# Side-chain substitutions in an antibody Fv against a Komagataeibacter europaeus protein

The target is listed as the Acetobacter europaeus plasmid pAEU601 sequence, from Komagataeibacter europaeus, and may be one domain of the protein: MTDRDFTITELAKQLDVSIPTVSRLLNQKADVSPEMAVRLEKVLHRSAESWMAMQASYSLEKARERLGVMKQVPA

The starting binder is an antibody Fv: VH: QVQLKESGPGLVQPSQTLSLTCTVSGFSLTSYGVNWVRQATGRGLEWMGGVMFNGNTFYNSALKSRLTITRDTSKSQVFLKMHSLQSEDTATYYCARSGFFFTIGIFAMDAWGQGTTVTVSS VL: DIQMTQSPASLSASLGETVTIECRASEDIHNDLAWYQQKPGKSPQLLIYNADNLETGVPSRFSGSGSGTQYSLKINSLQSEDVASYFCQHDFQFPYTFGGGTKLELK

Predicted complex (target, then binder):
């Protein structure tokens, strides 16, 4: 294994979740939940707050696109 | 060995569209994200946006209305298109790789291209 | 958006001195902070990620510290190759923002 190549299997083991769970997360089939954010914090050493903020930003952007609402650009 | 290289026109007229290409080697775009960052002469760095390993794009809200980032993973290329250029868009434009294993979020940029200078003048 | 304020904007120091560059975030960034070095005419290079982790190949005379809204980059025993501009940047949430930079020169 190269120093930059972690497998989905290794990540699932460290997160203590199933491989399909990790696969759904990485392929945008599931959102990052608060529980998953805490698991990611422990394994990846990035705060749960950051994971939740990133997820919220993504989810809001997708909702605005779906509803056809453009975010107002500050003057 | 990891490399990124920006390419595109050096001079663009106001109101025109900027098109830049970041060509990468030594890593797969399906494993790492790529960000666009610009730096005006004598100014700080500005994150413009990026594309993650899974194809999700994220944009600086100040630029989002005129900025599109896309990629072709089979050609190892990431593209930037920005409409309605003005003189304040004159800058050096960099593409930079973000971390591999932390793929749900954007991480520190551990490899940078040499940059390409774009001047916007009439 | 989270604003990053760097101080000082410029700094002159002698070889062998220890220098410290400060970075303040407008809100808690939970140690999601990177430091970059940009030598004249070159692209930025990553020095520190996650506030206090040295990137591979970075000399141990560089160190990062801090938490919450206040972070520091320290260079022990300044060398001539350390003449550069230094930028902090948070990656806590979108958009990512950089500090205004610190230009380091030799006396």

Numbering is sequential along each chain. Binder residues carry a VH or VL label, and unlabelled residues belong to the target.

The site is largely helical. In the starting model, loop residue Arg46 forms salt bridges with VL Asp32 and VL Asp91. CDR-L3 lies against the helix carrying Glu49, Ser50 and Met54, CDR-H3 touches Leu25 and Trp51, and CDR-H2 reaches Gln28 and Tyr58. At the edges, Arg4 and Glu61 make further salt bridges.

All structures and binding effects here are computed, not measured, and may be mistaken. Each trial is made on the baseline, the best design up to that point, and compared with it.

## Trial 1: VH N54Q and VH F101W

This pair is predicted to strengthen binding and becomes the baseline. In CDR-H2, VH Asn54 only grazes Leu26 and Gln28, whereas the longer glutamine packs against Gln28 and Tyr58. In CDR-H3, the ring at VH 101 leaves Phe6 and, as tryptophan, lies against Trp51. VH Phe58 picks up Ser57, while contacts with Leu26 and Asp5 are lost. Extra reach and a broader aromatic face could both help, but their contributions cannot be separated.

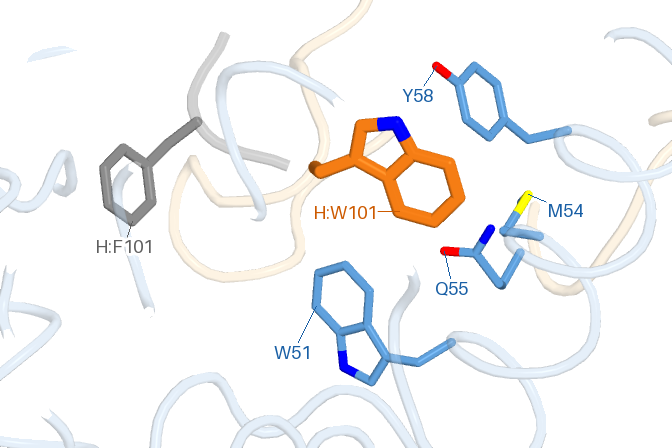
VH F101W near Trp51, Met54, Gln55 and Tyr58, with the old binder laid onto the new pose (old side chain gray, new orange, target residues blue). Each close-up shows one of several predicted models, with close polar atoms joined by dashes; the description keeps to bonds found in a majority of the models.

## Trial 2: VL D91E and VL Y96V

With these CDR-L3 substitutions, the Fv is a much poorer predicted binder, so the baseline stays. VL Glu91 keeps the aspartate's salt bridge and backbone hydrogen bond to Arg46. VL Tyr96 rests on Met54, but valine has no stable contact with the target. Losing the ring is the visible cost, although a longer acid might also fit less comfortably beside Arg46.

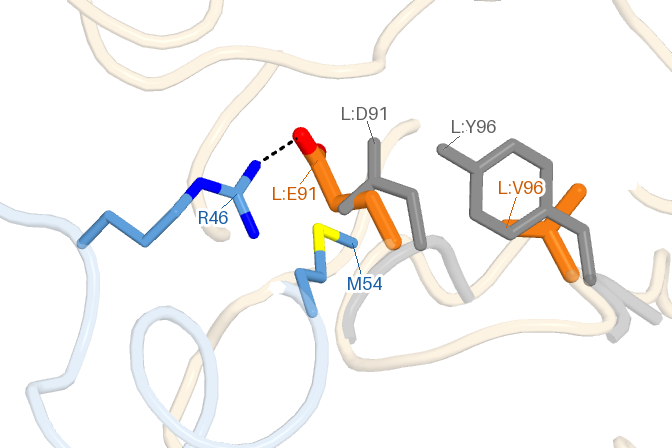
VL D91E and VL Y96V, shown with Arg46 and Met54.

## Trial 3: VL D32L and VL N50S

The variant is predicted to bind more weakly and is set aside. Leucine at VL 32 in CDR-L1 still packs on Arg46 but cannot form the aspartate's salt bridge. VL 50 in CDR-L2 merely exchanges a glancing contact with Arg46 for one with His45. The missing charge is the likelier cause, and a salt bridge gained between VH Lys64 and Glu61 does not make up the difference.

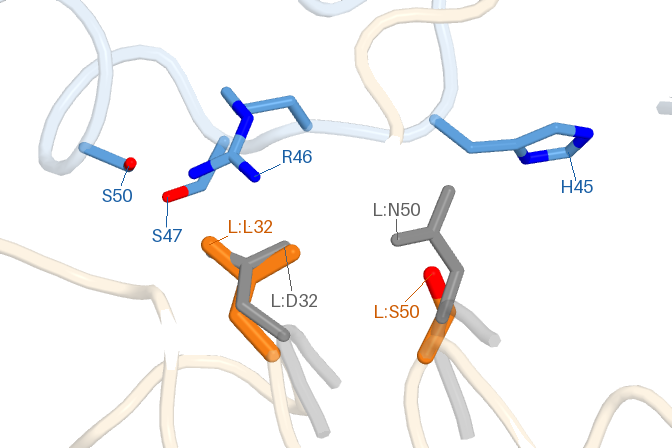
VL D32L and VL N50S beside His45, Arg46, Ser47 and Ser50.

## Trial 4: VL Y49F and VL D91A

Together these substitutions are predicted to weaken binding, and neither is kept. Framework position VL 49 only brushes Arg4 with either ring. VL Ala91 retains the backbone hydrogen bond to Arg46, which needs no particular side chain, but gives up the salt bridge. VH Gly105 also loses its hydrogen bond to Arg46. As in trial 3, the result suggests that this arginine benefits from both neighboring acids.

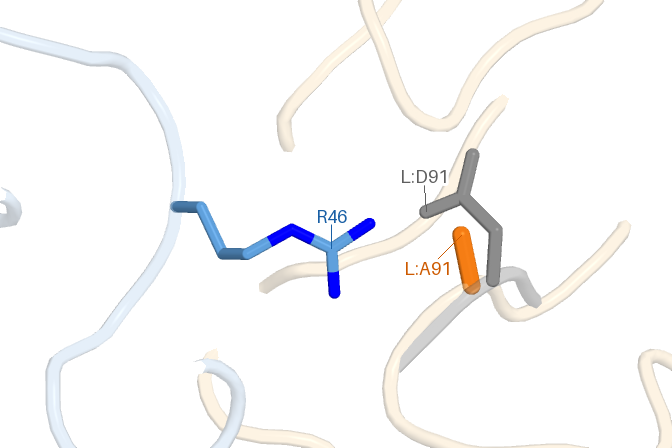
VL D91A next to Arg46.

## Trial 5: VL D32W

On its own, this substitution makes a much poorer predicted binder, and VL Asp32 stays. The tryptophan packs against Arg46, Ser50, Trp51 and Met54 and hydrogen-bonds to the Ser50 backbone. However, the salt bridge disappears, the pose shifts, and CDR-H2 loses packing on Gln28, Ser57 and Tyr58. The bulky ring appears to gain local contact at the expense of charge pairing and the fit elsewhere.

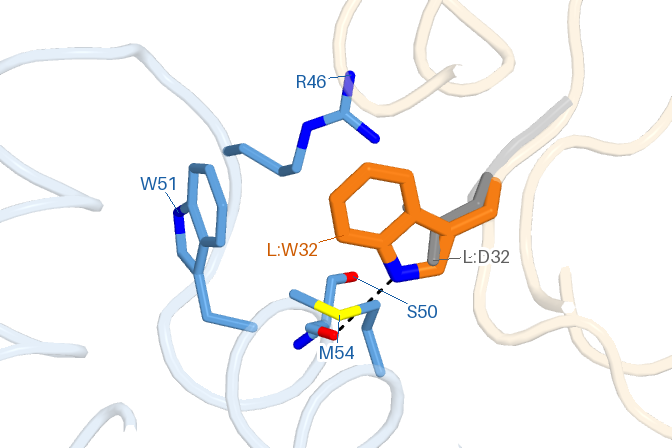
VL D32W among Arg46, Ser50, Trp51 and Met54, with the old binder laid onto the new pose.

## Trial 6: VH F107I

Predicted binding is essentially unchanged, so the baseline remains. VH Phe107 in CDR-H3 spans Arg46, Trp51 and Met54, while the smaller isoleucine reaches only Arg46. Gains elsewhere may compensate: VH Met52 meets Tyr58, and hydrogen bonds form to Asp5 and Glu61. An aromatic ring seems dispensable at this position.

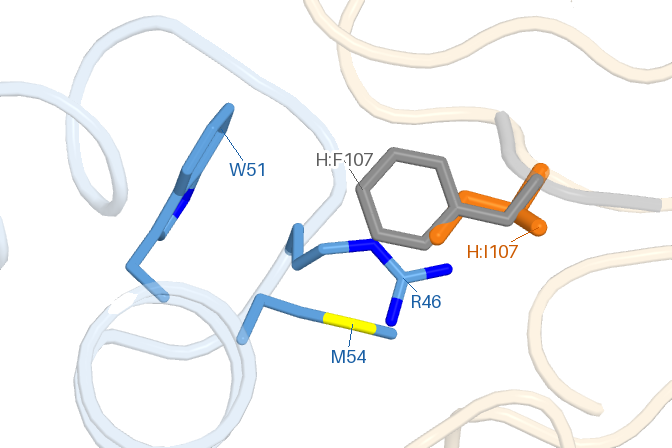
VH F107I with Arg46, Trp51 and Met54.

## Trial 7: VH D110P and VL N50W

This combination is predicted to bind much more weakly and is dropped. VH Asp110 has no steady target contact in the baseline, and proline only skims Asp3. VL Trp50 turns a marginal contact into packing on Glu41, His45 and Arg46. The pose moves, separating VH Trp101 from Trp51 and VH Phe107 from Met54. Either the added bulk or proline's constraint on the CDR-H3 backbone could be responsible.

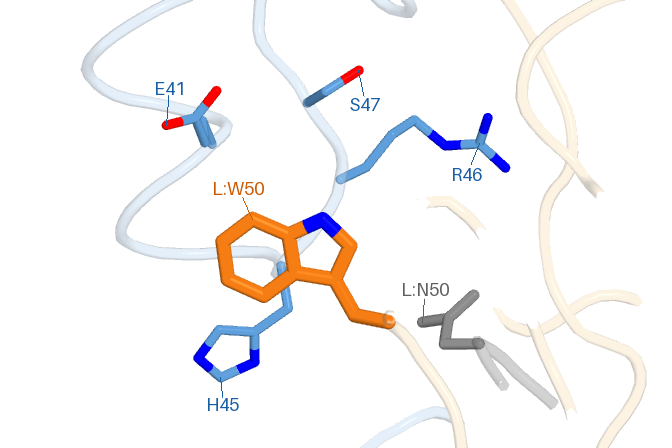
VL N50W near Glu41, His45, Arg46 and Ser47.

## Trial 8: VH N56E and VL F94R

The doubly substituted Fv is a poorer predicted binder and is not carried forward. VH Asn56 packs on Tyr58 and Glu61 and hydrogen-bonds to the latter, whereas glutamate pairs with Lys62. VL Phe94 covers Met54, whereas arginine pairs with Glu61. The pose shifts, and VH Trp101 leaves Trp51. Salt bridges to these charged helix residues apparently do not repay the packing they replace.

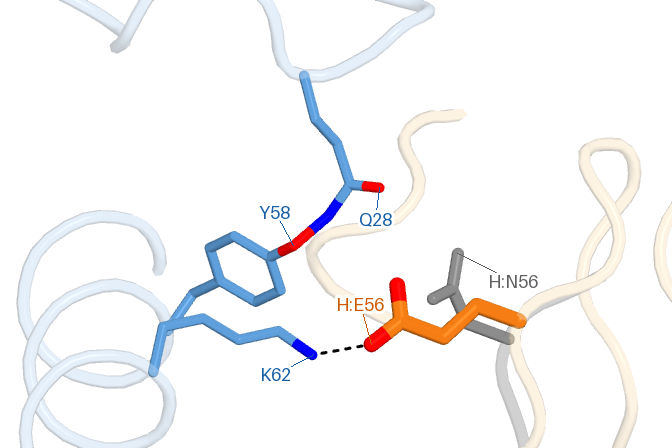
VH N56E with Gln28, Tyr58 and Lys62, the old binder laid onto the new pose.

## Trial 9: VH I104P and VL E55F

These substitutions leave predicted binding about level, and the baseline is unchanged. VH Ile104 packs on Leu44 and VL Glu55 forms a salt bridge with Arg4, but neither replacement holds a target contact. VH Gly105 loses its bond to Arg46, while VH Phe53 regains Leu26. The tolerance suggests that the Leu44 and Arg4 contacts contribute little.

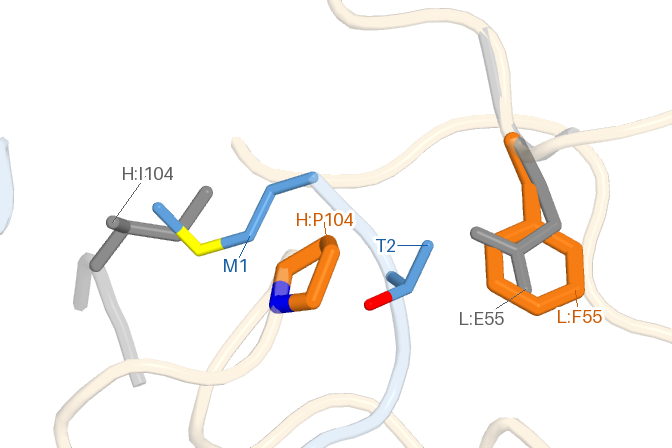
VH I104P and VL E55F with Met1 and Thr2, the old binder laid onto the new pose.

## Trial 10: VH Q54I and VL Y96I

A large weakening of binding is predicted for this pair, which is discarded. VH Ile54 keeps the glutamine's contact with Gln28 but not with Tyr58. VL Ile96, like the valine in trial 2, loses Met54, and VH Phe107 also comes off Trp51. Branched aliphatic side chains may lack the reach of a ring at VL 96, though both have been tested only alongside another substitution.

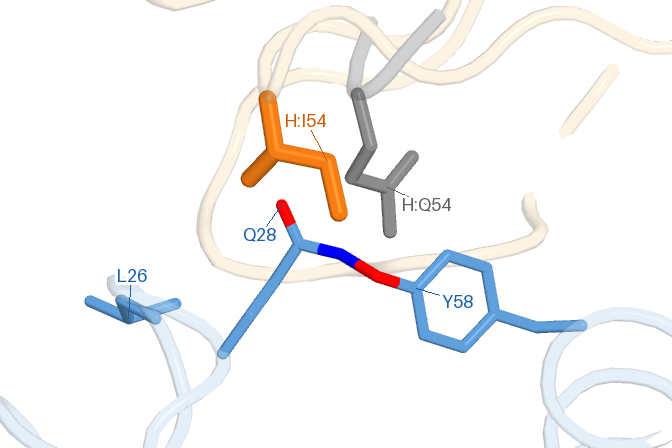
VH Q54I beside Leu26, Gln28 and Tyr58.

## Trial 11: VH W101L and VH G105Q

The resulting Fv is predicted to bind more weakly, so both original residues stay. Leucine at VH 101 loses the packing on Trp51 and finds no stable substitute. VH Gln105 lightly touches Leu44 and His45 in place of glycine's backbone hydrogen bond to Arg46. That bond is also absent in trial 9 without evident cost, which points tentatively to the loss of the large ring.

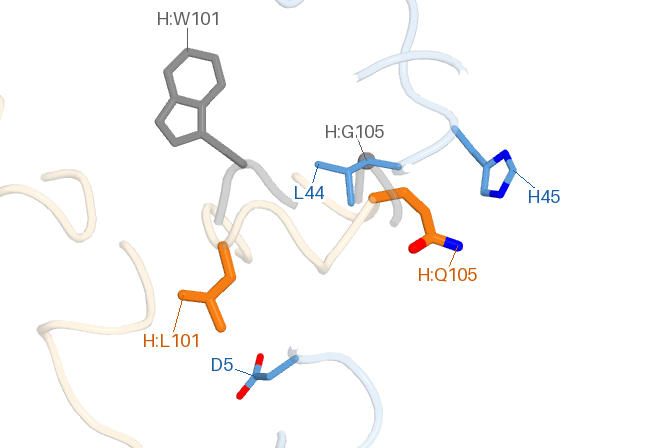
VH W101L and VH G105Q with Asp5, Leu44 and His45, the old binder laid onto the new pose.

## Trial 12: VH Y59R and VH G105N

This variant is about as good a predicted binder as the baseline and does not replace it. VH 59 in CDR-H2 trades a faint contact with Lys71 for a salt bridge to Glu61. VH Asn105 loses the bond to Arg46 and has no steady partner. In the shifted pose, VH Ile106 reaches Trp51 and the Arg4 salt bridge is absent. Gains and losses may cancel, and glycine does not appear essential at VH 105.

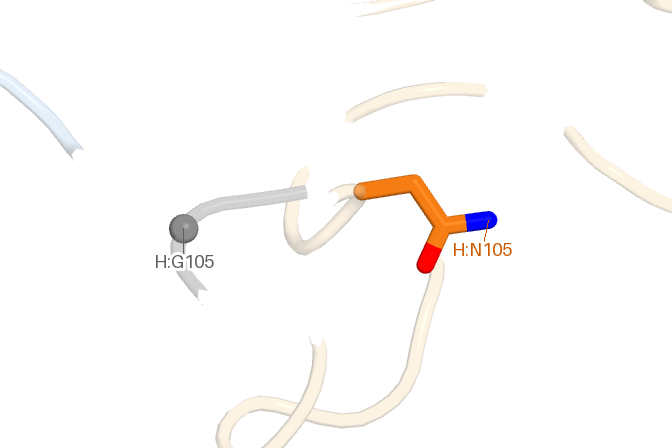
VH G105N with the old binder laid onto the new pose, where no target residue is close enough to be drawn.

## Trial 13: VL D91A and VL F92A

The double alanine variant is predicted to bind far more weakly and is not kept. No reliable pose emerges, so its contacts cannot be read. The substitutions remove the acid that pairs with Arg46 and the ring that lies on Glu49 and Ser50. Since VL D91A is less damaging in trial 4, VL Phe92 probably helps seat CDR-L3 on this helix.

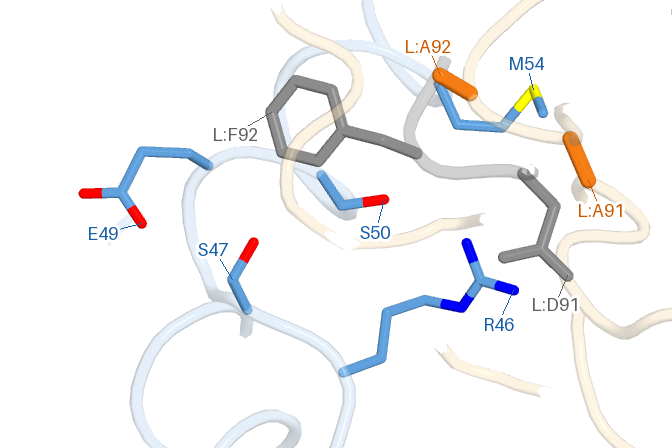
VL F92A and VL D91A, shown with Arg46, Ser47, Glu49, Ser50 and Met54.

## Trial 14: VH F107K and VL F92I

These substitutions are predicted to weaken binding severely, leaving the baseline in place. Again the binder has no dependable placement. Lysine puts a positive charge where VH Phe107 packs against Arg46, Trp51 and Met54, plausibly repelling the arginine. Isoleucine removes the flat ring that VL 92 presents to Glu49 and Ser50. Either could be enough to unsettle the complex.

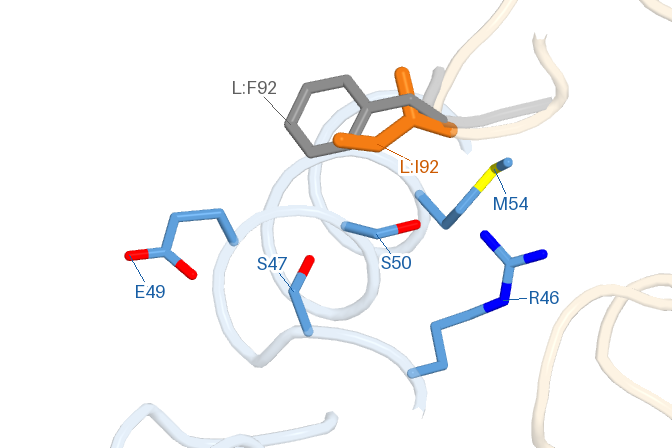
VL F92I with Arg46, Ser47, Glu49, Ser50 and Met54, the variant laid onto the earlier design's pose.

## Trial 15: VH I104D and VH F107M

This CDR-H3 pair gives a better predicted binder and becomes the baseline. VH 104 exchanges packing on Leu44 for a backbone-to-backbone hydrogen bond with His45. The new carboxylate shows no salt bridge, so any benefit may come through loop shape. Flexible VH Met107 keeps Arg46 and Met54, while VH Phe100 moves onto Trp51. The gain, which belongs to the pair, comes despite losing the Arg4 salt bridge and the packing of VL Asp32 on Arg46 and VL Tyr96 on Met54.

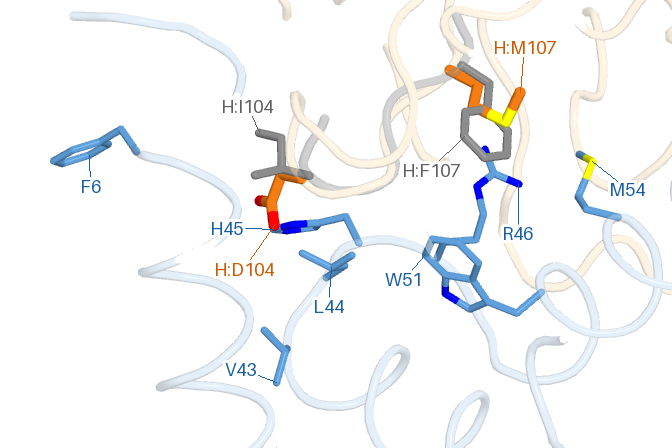
VH I104D and VH F107M among Phe6, Val43, Leu44, His45, Arg46, Trp51 and Met54.

## Trial 16: VL Y96F

The Fv with this single substitution is predicted to bind more tightly and is the new baseline. VL Tyr96 is by now hardly in contact with Met54, and phenylalanine restores the packing. VH Phe58 also gains Glu61, and VH Trp101 gains Val32. Removing the hydroxyl probably lets the ring settle against the nonpolar methionine, while preserving the reach that valine and isoleucine lack.

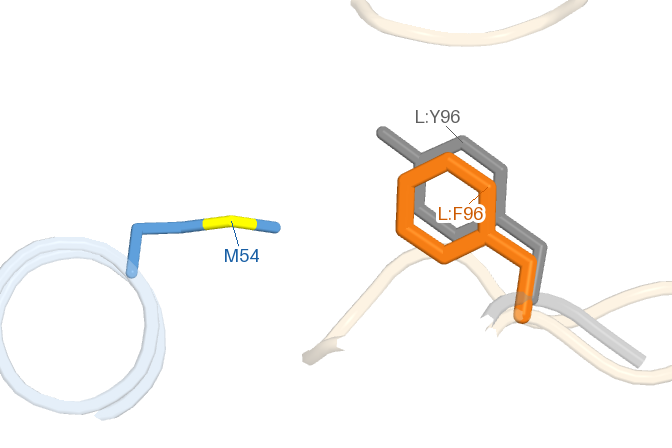
VL Y96F beside Met54.

## Trial 17: VH M107F and VL D32E

The pair is predicted to bind much more weakly and is not adopted. Phenylalanine at VH 107 touches Arg46 and Met54, just as methionine does. VL Glu32 keeps the Arg46 salt bridge and adds packing on Arg46 and Ser50 and hydrogen bonds to Ser47. Yet the pose shifts, and VH loses contacts with Glu61 and Lys71. The longer acid may displace the Fv, though the restored ring could also fit poorly in the altered CDR-H3.

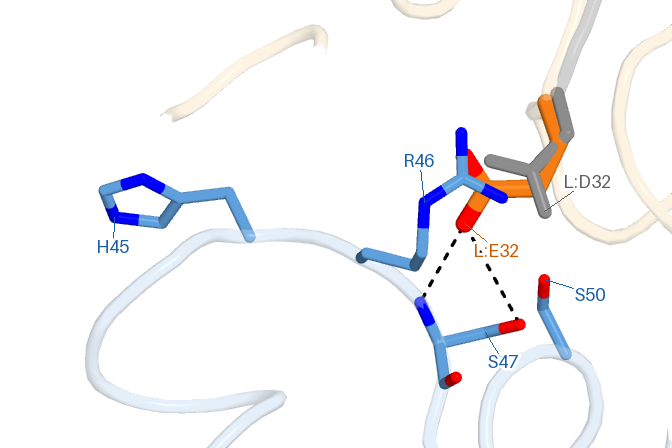
VL D32E with His45, Arg46, Ser47 and Ser50.

## Trial 18: VH Q54D and VH F102R

These substitutions make a far poorer predicted binder, and the baseline stands. VH Asp54 hydrogen-bonds to Gln28 and Tyr58 but lacks glutamine's packing on them. VH Phe102 lies against Arg4, Thr7 and Leu26, whereas arginine packs on Trp51 and hydrogen-bonds to Gln55 and the backbones of Leu25 and Ala30. The pose changes, and VH Phe100 loses Trp51 and Met54. The added polar bonds seem a poor exchange for the nonpolar packing.

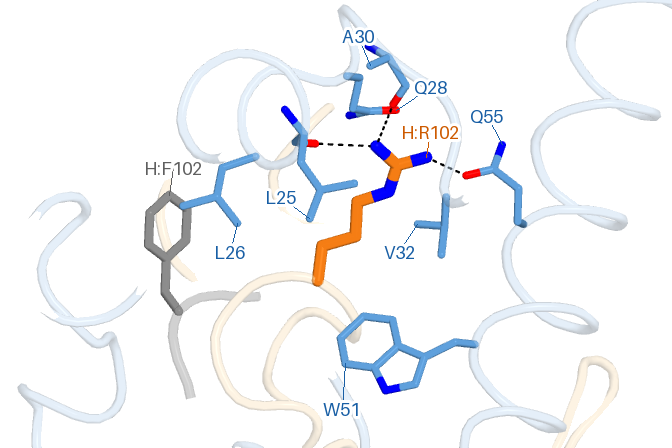
VH F102R near Leu25, Leu26, Ala30, Trp51 and Gln55, with the old binder laid onto the new pose.

## The final design

The best design overall comes from trial 16 and carries VH N54Q, F101W, I104D and F107M, plus VL Y96F. It is a much better predicted binder than the starting Fv, and its interface is modelled with confidence.

Final sequence: VH: QVQLKESGPGLVQPSQTLSLTCTVSGFSLTSYGVNWVRQATGRGLEWMGGVMFQGNTFYNSALKSRLTITRDTSKSQVFLKMHSLQSEDTATYYCARSGFWFTDGIMAMDAWGQGTTVTVSS VL: DIQMTQSPASLSASLGETVTIECRASEDIHNDLAWYQQKPGKSPQLLIYNADNLETGVPSRFSGSGSGTQYSLKINSLQSEDVASYFCQHDFQFPFTFGGGTKLELK

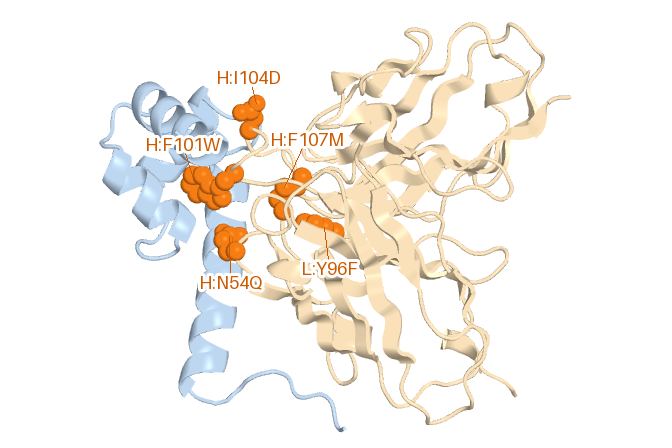
The final complex, with the target pale blue, the binder pale orange and side chains that differ from the start as orange spheres.

## What the target wants from a binder

The predictions favor short acids on Arg46, supplied by VL Asp32 and VL Asp91. Every variant that replaces either is a poorer predicted binder, even when glutamate preserves the charge, although only VL D32W is tested alone.

They also favor nonpolar cover for the neighboring helix: VL Phe92 on Glu49 and Ser50, and VL Phe94, VL Phe96 and VH Met107 on Met54. The clearest single-position gain is phenylalanine over tyrosine at VL 96, while VH 107 tolerates several hydrophobic shapes.

CDR-H3 does best with large aromatics. In the final model, VH Trp101 meets Leu11, Leu25, Leu26, Val32, Leu40 and Trp51, flanked by VH Phe100 and VH Phe102. VH Asp104 and VH Gly105 bond through their backbones to His45 and Arg46. In CDR-H2, neutral amides at VH 54 and VH 56 combine packing with hydrogen bonds around Gln28, Tyr58 and Glu61.

The predictions argue against bulk at VL 32, branched aliphatics at VL 96 and charged replacements for the interface rings. Tryptophan at VL 50 is also suspect, though much of this evidence comes from paired substitutions. The Arg4 salt bridge appears expendable, and new local contacts tend not to help when they shift the Fv away from its existing ones.